# Mutating a helical minibinder against sigma-70

The starting design was a 68-residue, three-helix minibinder modelled against RNA polymerase subunit sigma-70 from Sphingomonadaceae.

Target: MADPHLANYTDEDFRDELLATLPHLRAFARGLCGRHDFADDLTQEAAIKAWTARERYQPGTNMRAWTFAILRNHYLSELRRSRRQTDLDEGVAERLLVMNADQEGPLHLSDMEDALQKLNPERREAVLLVGAGGFTYEEAAAIADCAVGTMKSRVARARTDLAKLLDSDPGEAASPKKKAKSGSRKTS

Starting binder: MKEYSIVYYIMLINGIRILEFDIINGKITDEESLKKHAKEIAKREGIDYDKLYKIAKKEFEEYKKKNK

Predicted starting complex, target first:
């Protein structure tokens, strides 16, 4: 008697899982590089590579981690090729519209996107995997083919670098007390 | 800088990019579907729905204008 176990995993099952992963894969690509057309090219190539290699995918494991590794490896290959070109180094990011663009004060989402593009690529990758991707340090380290301690160090350094890039006053915490005192009052 | 503030903004950007993909692929066609998708993404990605939706609504309106 045949059971509909993972051994009956069809091409349609794979396609459905891959399609469900594409928005996350594209978001990762957008974080790695600042250009929408390049990020879309990376996503398309990673999807094609994943489809082509689908017989190597282990059903029941983490499709997102598997496809992120594929995209990451392709991106690094492109970075090595482009070290002789300046185009990928520009980091020209298309801006996301921020809620109340300049109302909340210190952080616009566009400033964060610009800062991400100024990071060392390995640190950018690390904070995207752990911070945005929802991966544990162990999962992120496996995707990035590095030791867990290396991944932890990269994330810590990325946070420090981003804090410096986003903060014209680099106090490690823009203390709430520093900004607090305009709202006094007193009418009684 | 507070670490959860930086990480949170990265998570928010990621959620917006995921939602943008759904808009481009026609899964979000009106405000009702925008709310539904934003709620699902906010829950799944661990971000504040109200912040995500406010930004996503602006992105959706910009998308509609660019595709007139």
């Amino acid at each position: 008697m045949a059971d509909p176990h993972l051994a009956n995993y069809t091409d349609e099952d794979f396609r459905d899982e891959l399609l469900a992963t594409l928005p996350h894969l594209r978001a990762f690509a957008r974080g790695l590089c600042g250009r929408h057309d390049f990020a879309d090219d990376l996503t398309q190539e990673a999807a094609i590579k994943a489809w082509t290699a689908r017989e190597r995918y282990q059903p029941g494991t983490n499709m997102r981690a598997w496809t992120f590794a594929i995209l990451r490896n392709h991106y690094l290959s492109e970075l090595r090729r482009s070290r002789r070109q300046t185009d990928l180094d520009e980091g020209v990011a298309e801006r996301l519209l921020v809620m109340n663009a300049d109302q909340e004060g210190p952080l616009h989402l566009s400033d964060m996107e610009d800062a991400l593009q100024k990071l060392n690529p390995e640190r950018r990758e690390a904070v995207l995997l752990v911070g945005a991707g929802g991966f544990t340090y162990e999962e992120a380290a496996a995707i990035a083919d590095c030791a867990v301690g290396t991944m932890k160090s990269r994330v810590a350094r990325a946070r420090t670098d981003l804090a410096k890039l986003l903060d014209s006053d680099p106090g490690e915490a823009a203390s709430p007390k520093k900004k607090a005192k305009s709202g006094s009052r007193k009418t009684s | 800088m507070k670490e959860y503030s930086i990480v949170y903004y990265i998570m928010l950007i990621n959620g917006i990019r995921i939602l943008e993909f759904d808009i481009i692929n026609g899964k979000i066609t009106d405000e009702e579907s925008l709310k539904k998708h934003a709620k699902e993404i906010a829950k799944r990605e661990g971000i504040d729905y109200d912040k995500l939706y406010k930004i996503a609504k602006k992105e959706f309106e910009e998308y509609k204008k660019k595709n007139k």

Binder helix 1 made most of the contacts. Its early turns lay against a largely hydrophobic target surface including L109, M112, V127 and L162, while its far end reached target P23, H24, R26 and R30. Helices 2 and 3 touched the edges.

All structures and binding outcomes here were computed, not measured. Each variant was compared with its parent, the best design up to that point. Mutations always refer to the binder.

## I6R/I55E

I6 sat against target M112, L162 and A163, and I55 against target L109. For this variant, predicted binding deteriorated sharply, and no reliable complex emerged. Both mutations put charge against hydrophobic surface, where shedding water was probably too costly.

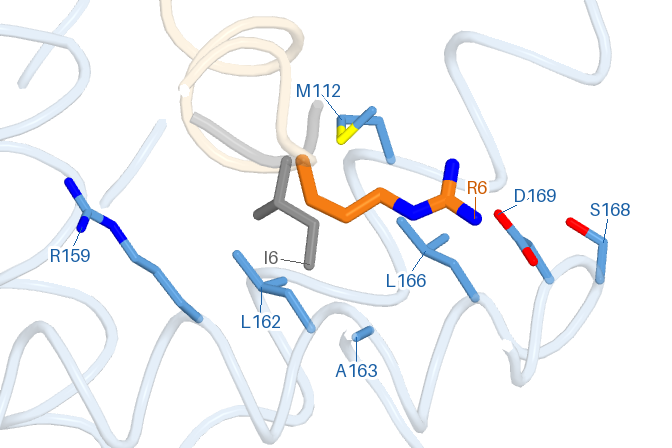
I6R near target M112, L162 and A163, with the old side chain gray, the new one orange and target residues blue. Throughout, dashed lines are the polar contacts of just the one model drawn; a bond that most other predictions lack is treated as absent in the text.

## I6R/I24V/I55E

The same pair was joined by a mutation at binder I24, which grazed target R26. Predicted affinity fell far below the parent's, again without a trustworthy placement. Trimming position 24 apparently could not offset the two charges.

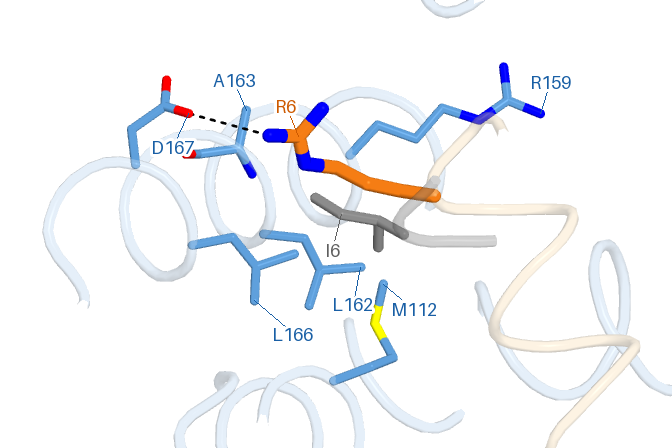
I6R beside target M112, R159, L162 and A163.

## M11Q/I16A

M11 brushed target G131 and A132, while I16 rested on target L96. The pair was predicted to benefit binding and became the parent.

Q11 hydrogen-bonded to the backbone of target G131, and A16 only skimmed L96. Binder I6 lost contact with target A163, and I10 with target M112. An amide suits exposed backbone better than methionine does, which may explain the gain, though neither mutation was tested alone.

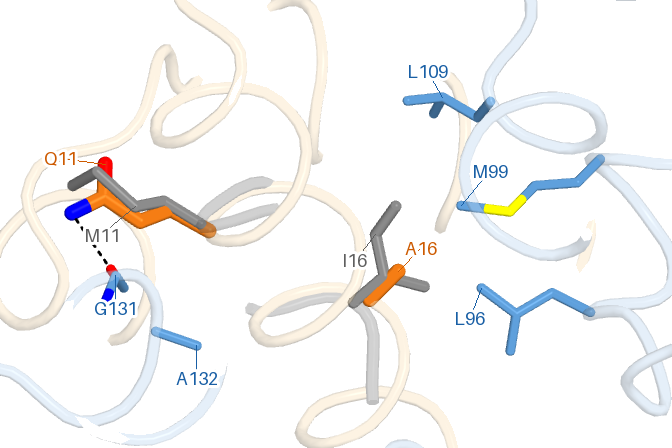
M11Q and I16A with target L96, G131 and A132.

## F21N/E62D

F21 covered target L22, P23 and R26, and E62 touched target L97. The model estimated much weaker binding and found no convincing pose. Small, polar asparagine probably could not replace a ring lying over proline and the aliphatic part of arginine, although E62D may have contributed.

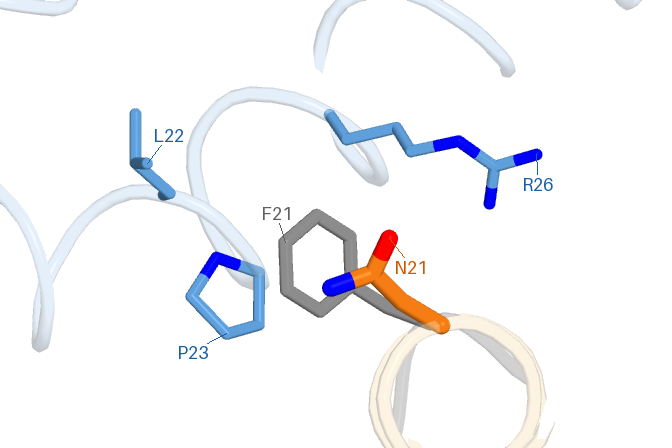
F21N, overlaid on the parent's pose, with target L22, P23 and R26.

## R17E/F21I

R17 contacted target A27, R30 and L96, hydrogen-bonded to the R30 backbone and formed a salt bridge with target E113. F21 occupied the target's L22/P23/R26 patch. Predicted binding was far worse than the parent's, with the docking uncertain.

Glutamate might have relieved repulsion from R30, but would repel E113 instead. Isoleucine also lacks phenylalanine's flat face.

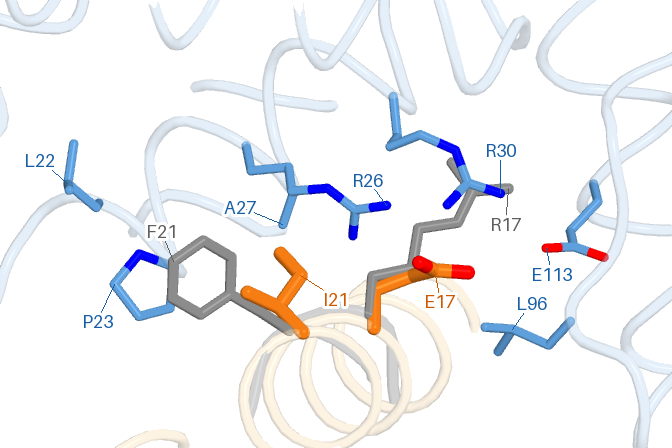
R17E and F21I, overlaid on the parent's pose, near target P23, R26, R30 and E113.

## F21M/K54R/E59I

Besides the ring over target P23, this changed K54, which had no steady target contact, and E59, which touched target V98. Binding probably deteriorated a great deal, as no dependable complex was predicted. Flexible methionine may be a poor substitute for a rigid ring, but the helix 3 mutations cloud that reading.

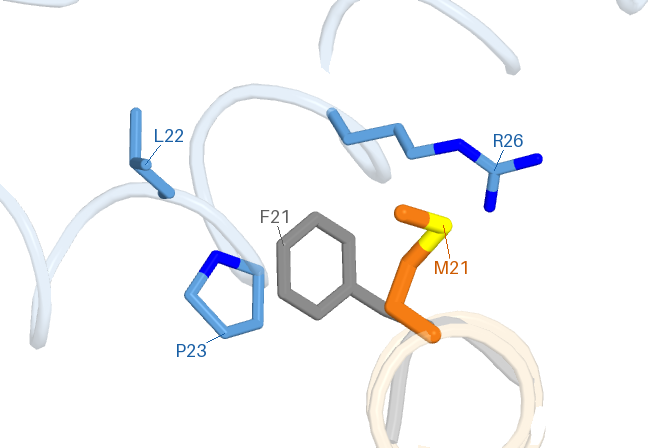
F21M, overlaid on the parent's pose, with target L22, P23 and R26.

## I10W/A16L/I18H

I10 nestled against target L116, V127 and A132, A16 skimmed target L96, and I18 lay on target P23 and H24. Expected affinity dropped steeply, and the binder's position was unresolved. Tryptophan may have crowded the site at position 10, while histidine made a hydrophobic contact more polar.

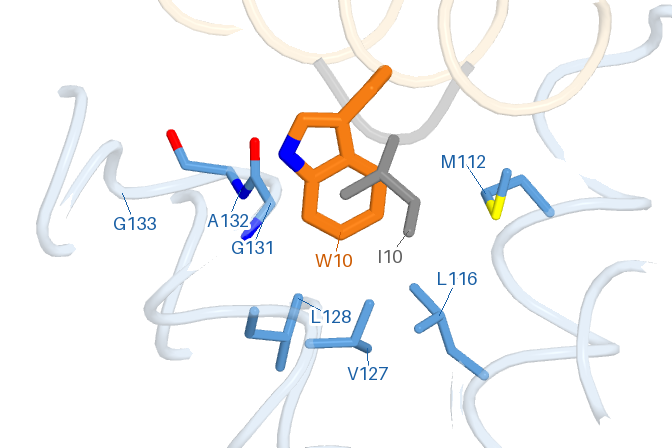
I10W among target M112, L116, V127 and A132.

## Y9T/I10E/F21I

Y9 spanned target L107, L109 and M112, I10 faced target V127, and F21 covered target P23. The combination was predicted to be highly detrimental, leaving no credible pose. Losing two rings while pushing a carboxylate into nonpolar surroundings plausibly undermined both ends of the interface.

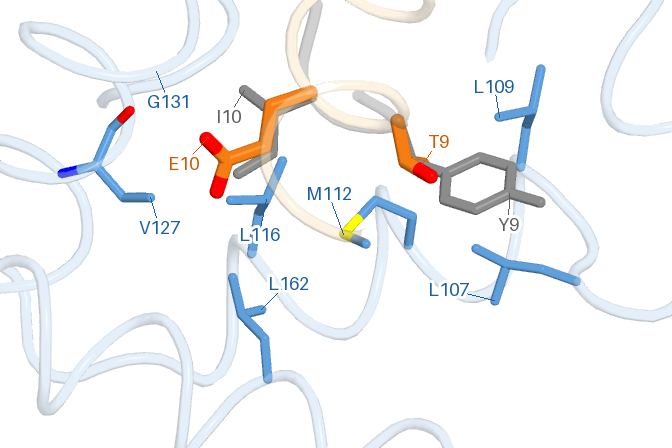
Y9T and I10E, overlaid on the parent's pose, with target L107, L109, M112 and V127.

## L12F/A16G/R17A

L12 leaned on target L109, A16 lay near target L96, and R17 reached target R30 and E113. The model estimated a large loss of binding and could not settle on a complex. Alanine cannot form the E113 salt bridge, glycine tends to weaken helices, and phenylalanine may have been too bulky.

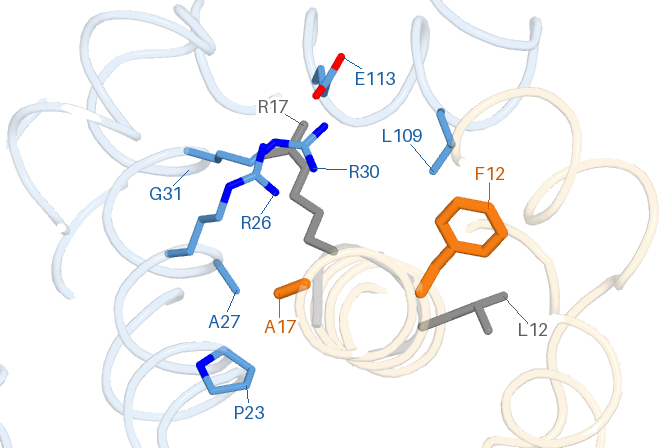
R17A and L12F near target A27, R30, L109 and E113.

## I13H/R17W/E45W

I13 lay against target M112 and E113, R17 paired with that same glutamate, and E45 hydrogen-bonded to target H24. Modelled binding was much poorer than the parent's, with no well-defined arrangement. Three rings replaced an aliphatic contact and two polar partners, so both shape and chemistry were likely mismatched.

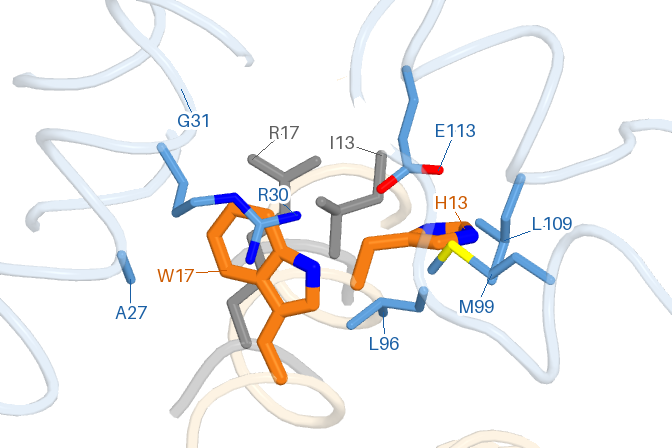
R17W and I13H, overlaid on the parent's pose, with target R30, L109 and E113.

## L12Y/A16I

L12 contacted target L109, and A16, here returned to the original isoleucine, just reached target L96. Predicted binding deteriorated markedly.

Y12 still met L109, and I16 grazed target M99 and L109. Binder E3 and I6 gained contacts with target R159 and A163 respectively, while R17 lost L96. These shifts do not explain so large a drop.

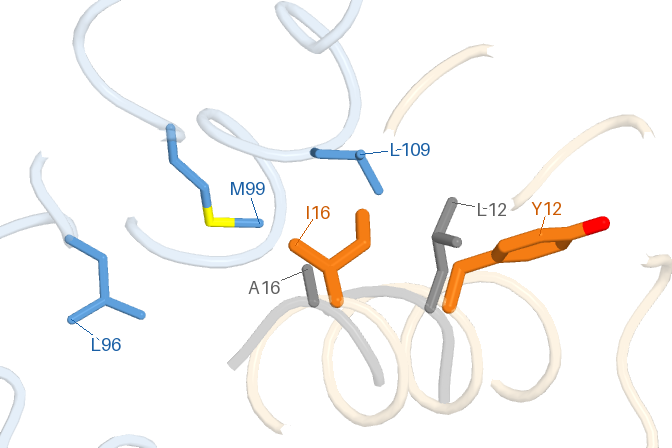
L12Y and A16I beside target L96, M99 and L109.

## Q11T/F21D

Q11 bonded to the target G131 backbone, and F21 covered target L22, P23 and R26. Computed affinity was greatly diminished, and no placement was convincing. Threonine was probably too short for the hydrogen bond, and any attraction between aspartate and R26 apparently did not compensate for the changes.

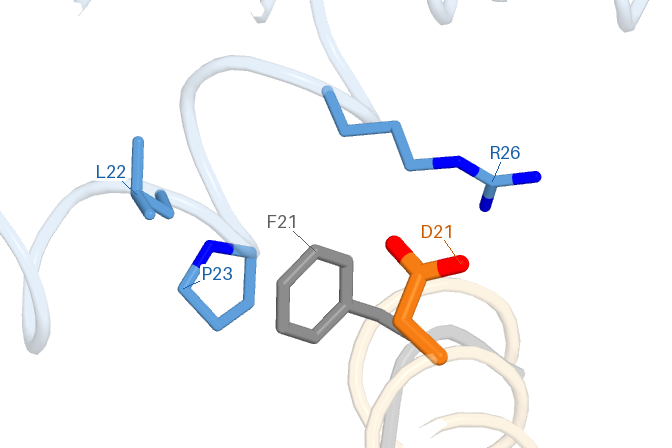
F21D, overlaid on the parent's pose, with target L22, P23 and R26.

## V7S/I18Q

V7 touched target G131 and R159, and I18 sat on target P23 and H24. The pair was predicted to harm binding severely, giving no reliable pose. Both sites probably favor nonpolar side chains, since even arginine and histidine offer surfaces for hydrophobic packing.

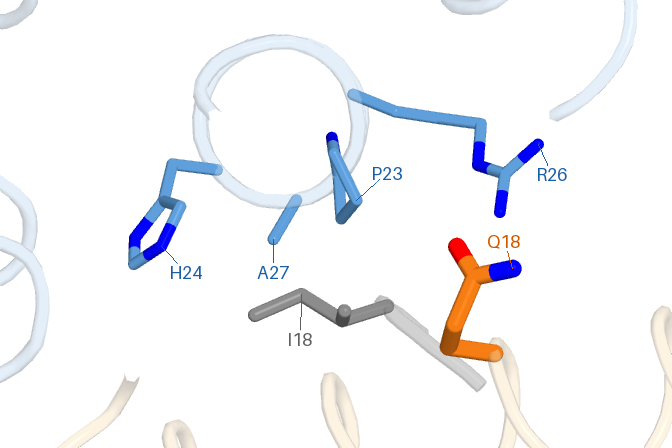
I18Q with target P23, H24, R26 and A27.

## I6V/R44K/F60Y

I6 contacted target M112 and L162, R44 brushed target H24, and F60 had no lasting target contact. The model estimated improved binding, so this variant became the parent, retaining M11Q/I16A.

V6 kept both contacts and regained target A163, while K44 and Y60 made no steady contact. The smaller hydrophobe may have let the helix seat better, but indirect effects from the other two mutations cannot be excluded.

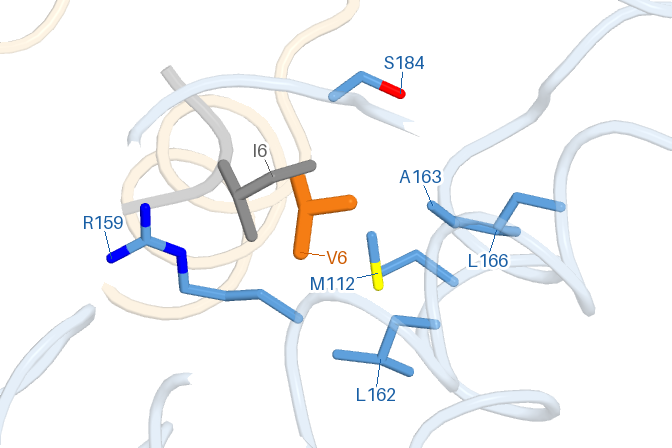
I6V against target M112, L162 and A163.

## I18T/F21R

I18 and F21 flanked target P23, also reaching target H24 and R26 respectively. Predicted binding was far below the parent's, and the complex was poorly defined. Both mutations reduced hydrophobic cover over the proline, and the new arginine may have repelled R26.

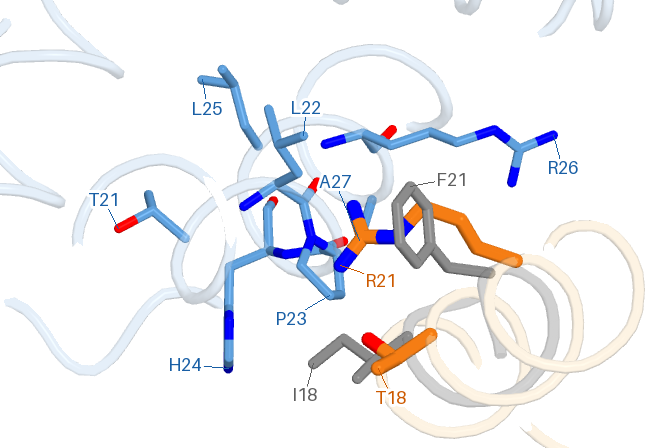
I18T and F21R, overlaid on the parent's pose, around target P23, H24 and R26.

## Y9S/E20F/F21I

Y9 lay across target L107, L109 and M112, E20 formed salt bridges with target R26 and R30, and F21 covered target P23. Predicted binding worsened drastically, with no trustworthy docking. A ring at position 20 probably could not make up for the lost salt bridges and two displaced aromatic contacts.

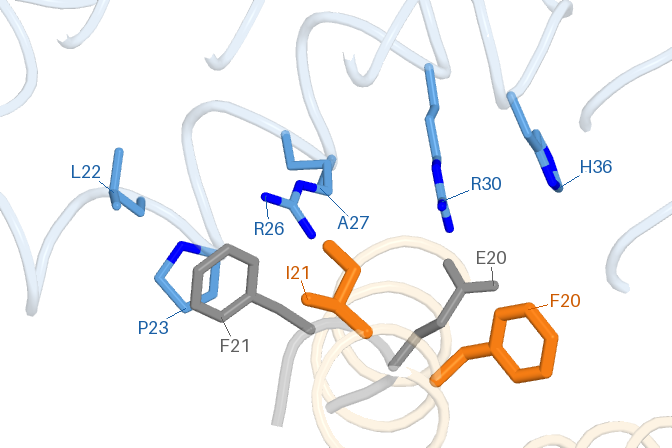
E20F and F21I near target L22, P23, R26 and R30.

## K2E/E20K/I55V

K2, in a loop, had no steady target contact. E20 paired with target R26 and R30, and I55 touched target L109. Expected affinity fell far short of the parent's, and the pose was uncertain. Lysine facing two arginines is the likeliest cause, though it was not isolated.

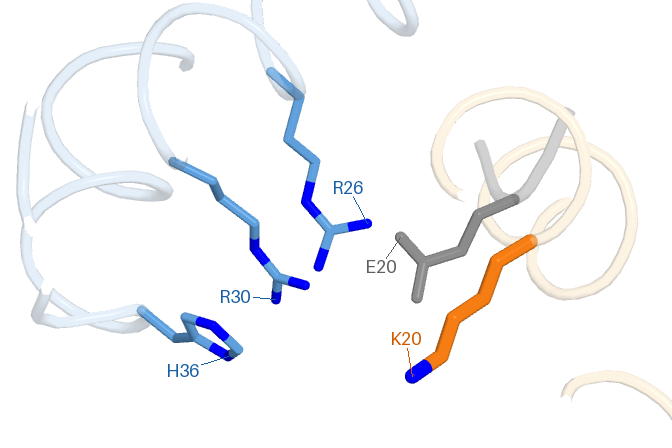
E20K facing target R26, R30 and H36.

## The resulting design

The best design carried I6V/M11Q/I16A/R44K/F60Y. It was predicted to bind far better than the starting design, with a confidently modelled interface.

Final binder: MKEYSVVYYIQLINGARILEFDIINGKITDEESLKKHAKEIAKKEGIDYDKLYKIAKKEYEEYKKKNK

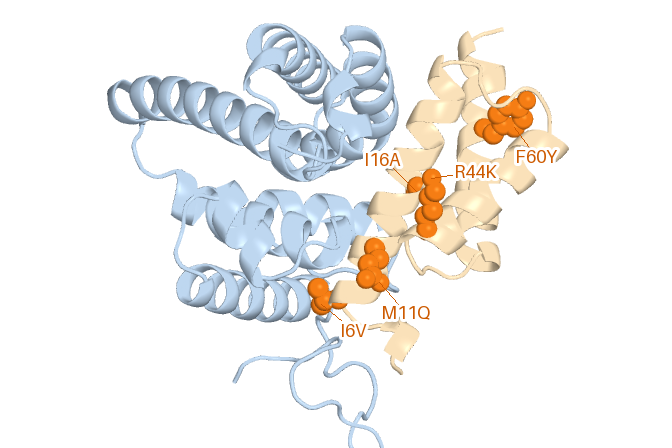
The final complex, with the target pale blue, the binder pale orange and side chains that differ from the start as orange spheres.

## What this target wants

The predictions favored a hydrophobic face on binder helix 1, with compact aliphatic residues at 6, 7, 10, 12 and 13 and tyrosine at 9. These covered the target surface around L109, M112, V127 and L162, helped by I55 from helix 3. Further along, binder I18 and F21 enclosed target P23. Every variant replacing F21 had much weaker predicted binding, although each carried other mutations.

The favored polar residues had specific partners. Binder Q11 and N14 bonded to the target backbone at G131 and A132, R17 paired with target E113, E20 with target R26 and R30, and E45 with target H24. Alanine was sufficient at binder position 16.

The predictions argued against charged or polar replacements on the hydrophobic face, large rings at 10 or 12, and charge reversals at 17 or 20. Since mutations always came in groups, these preferences are inferences at any single position.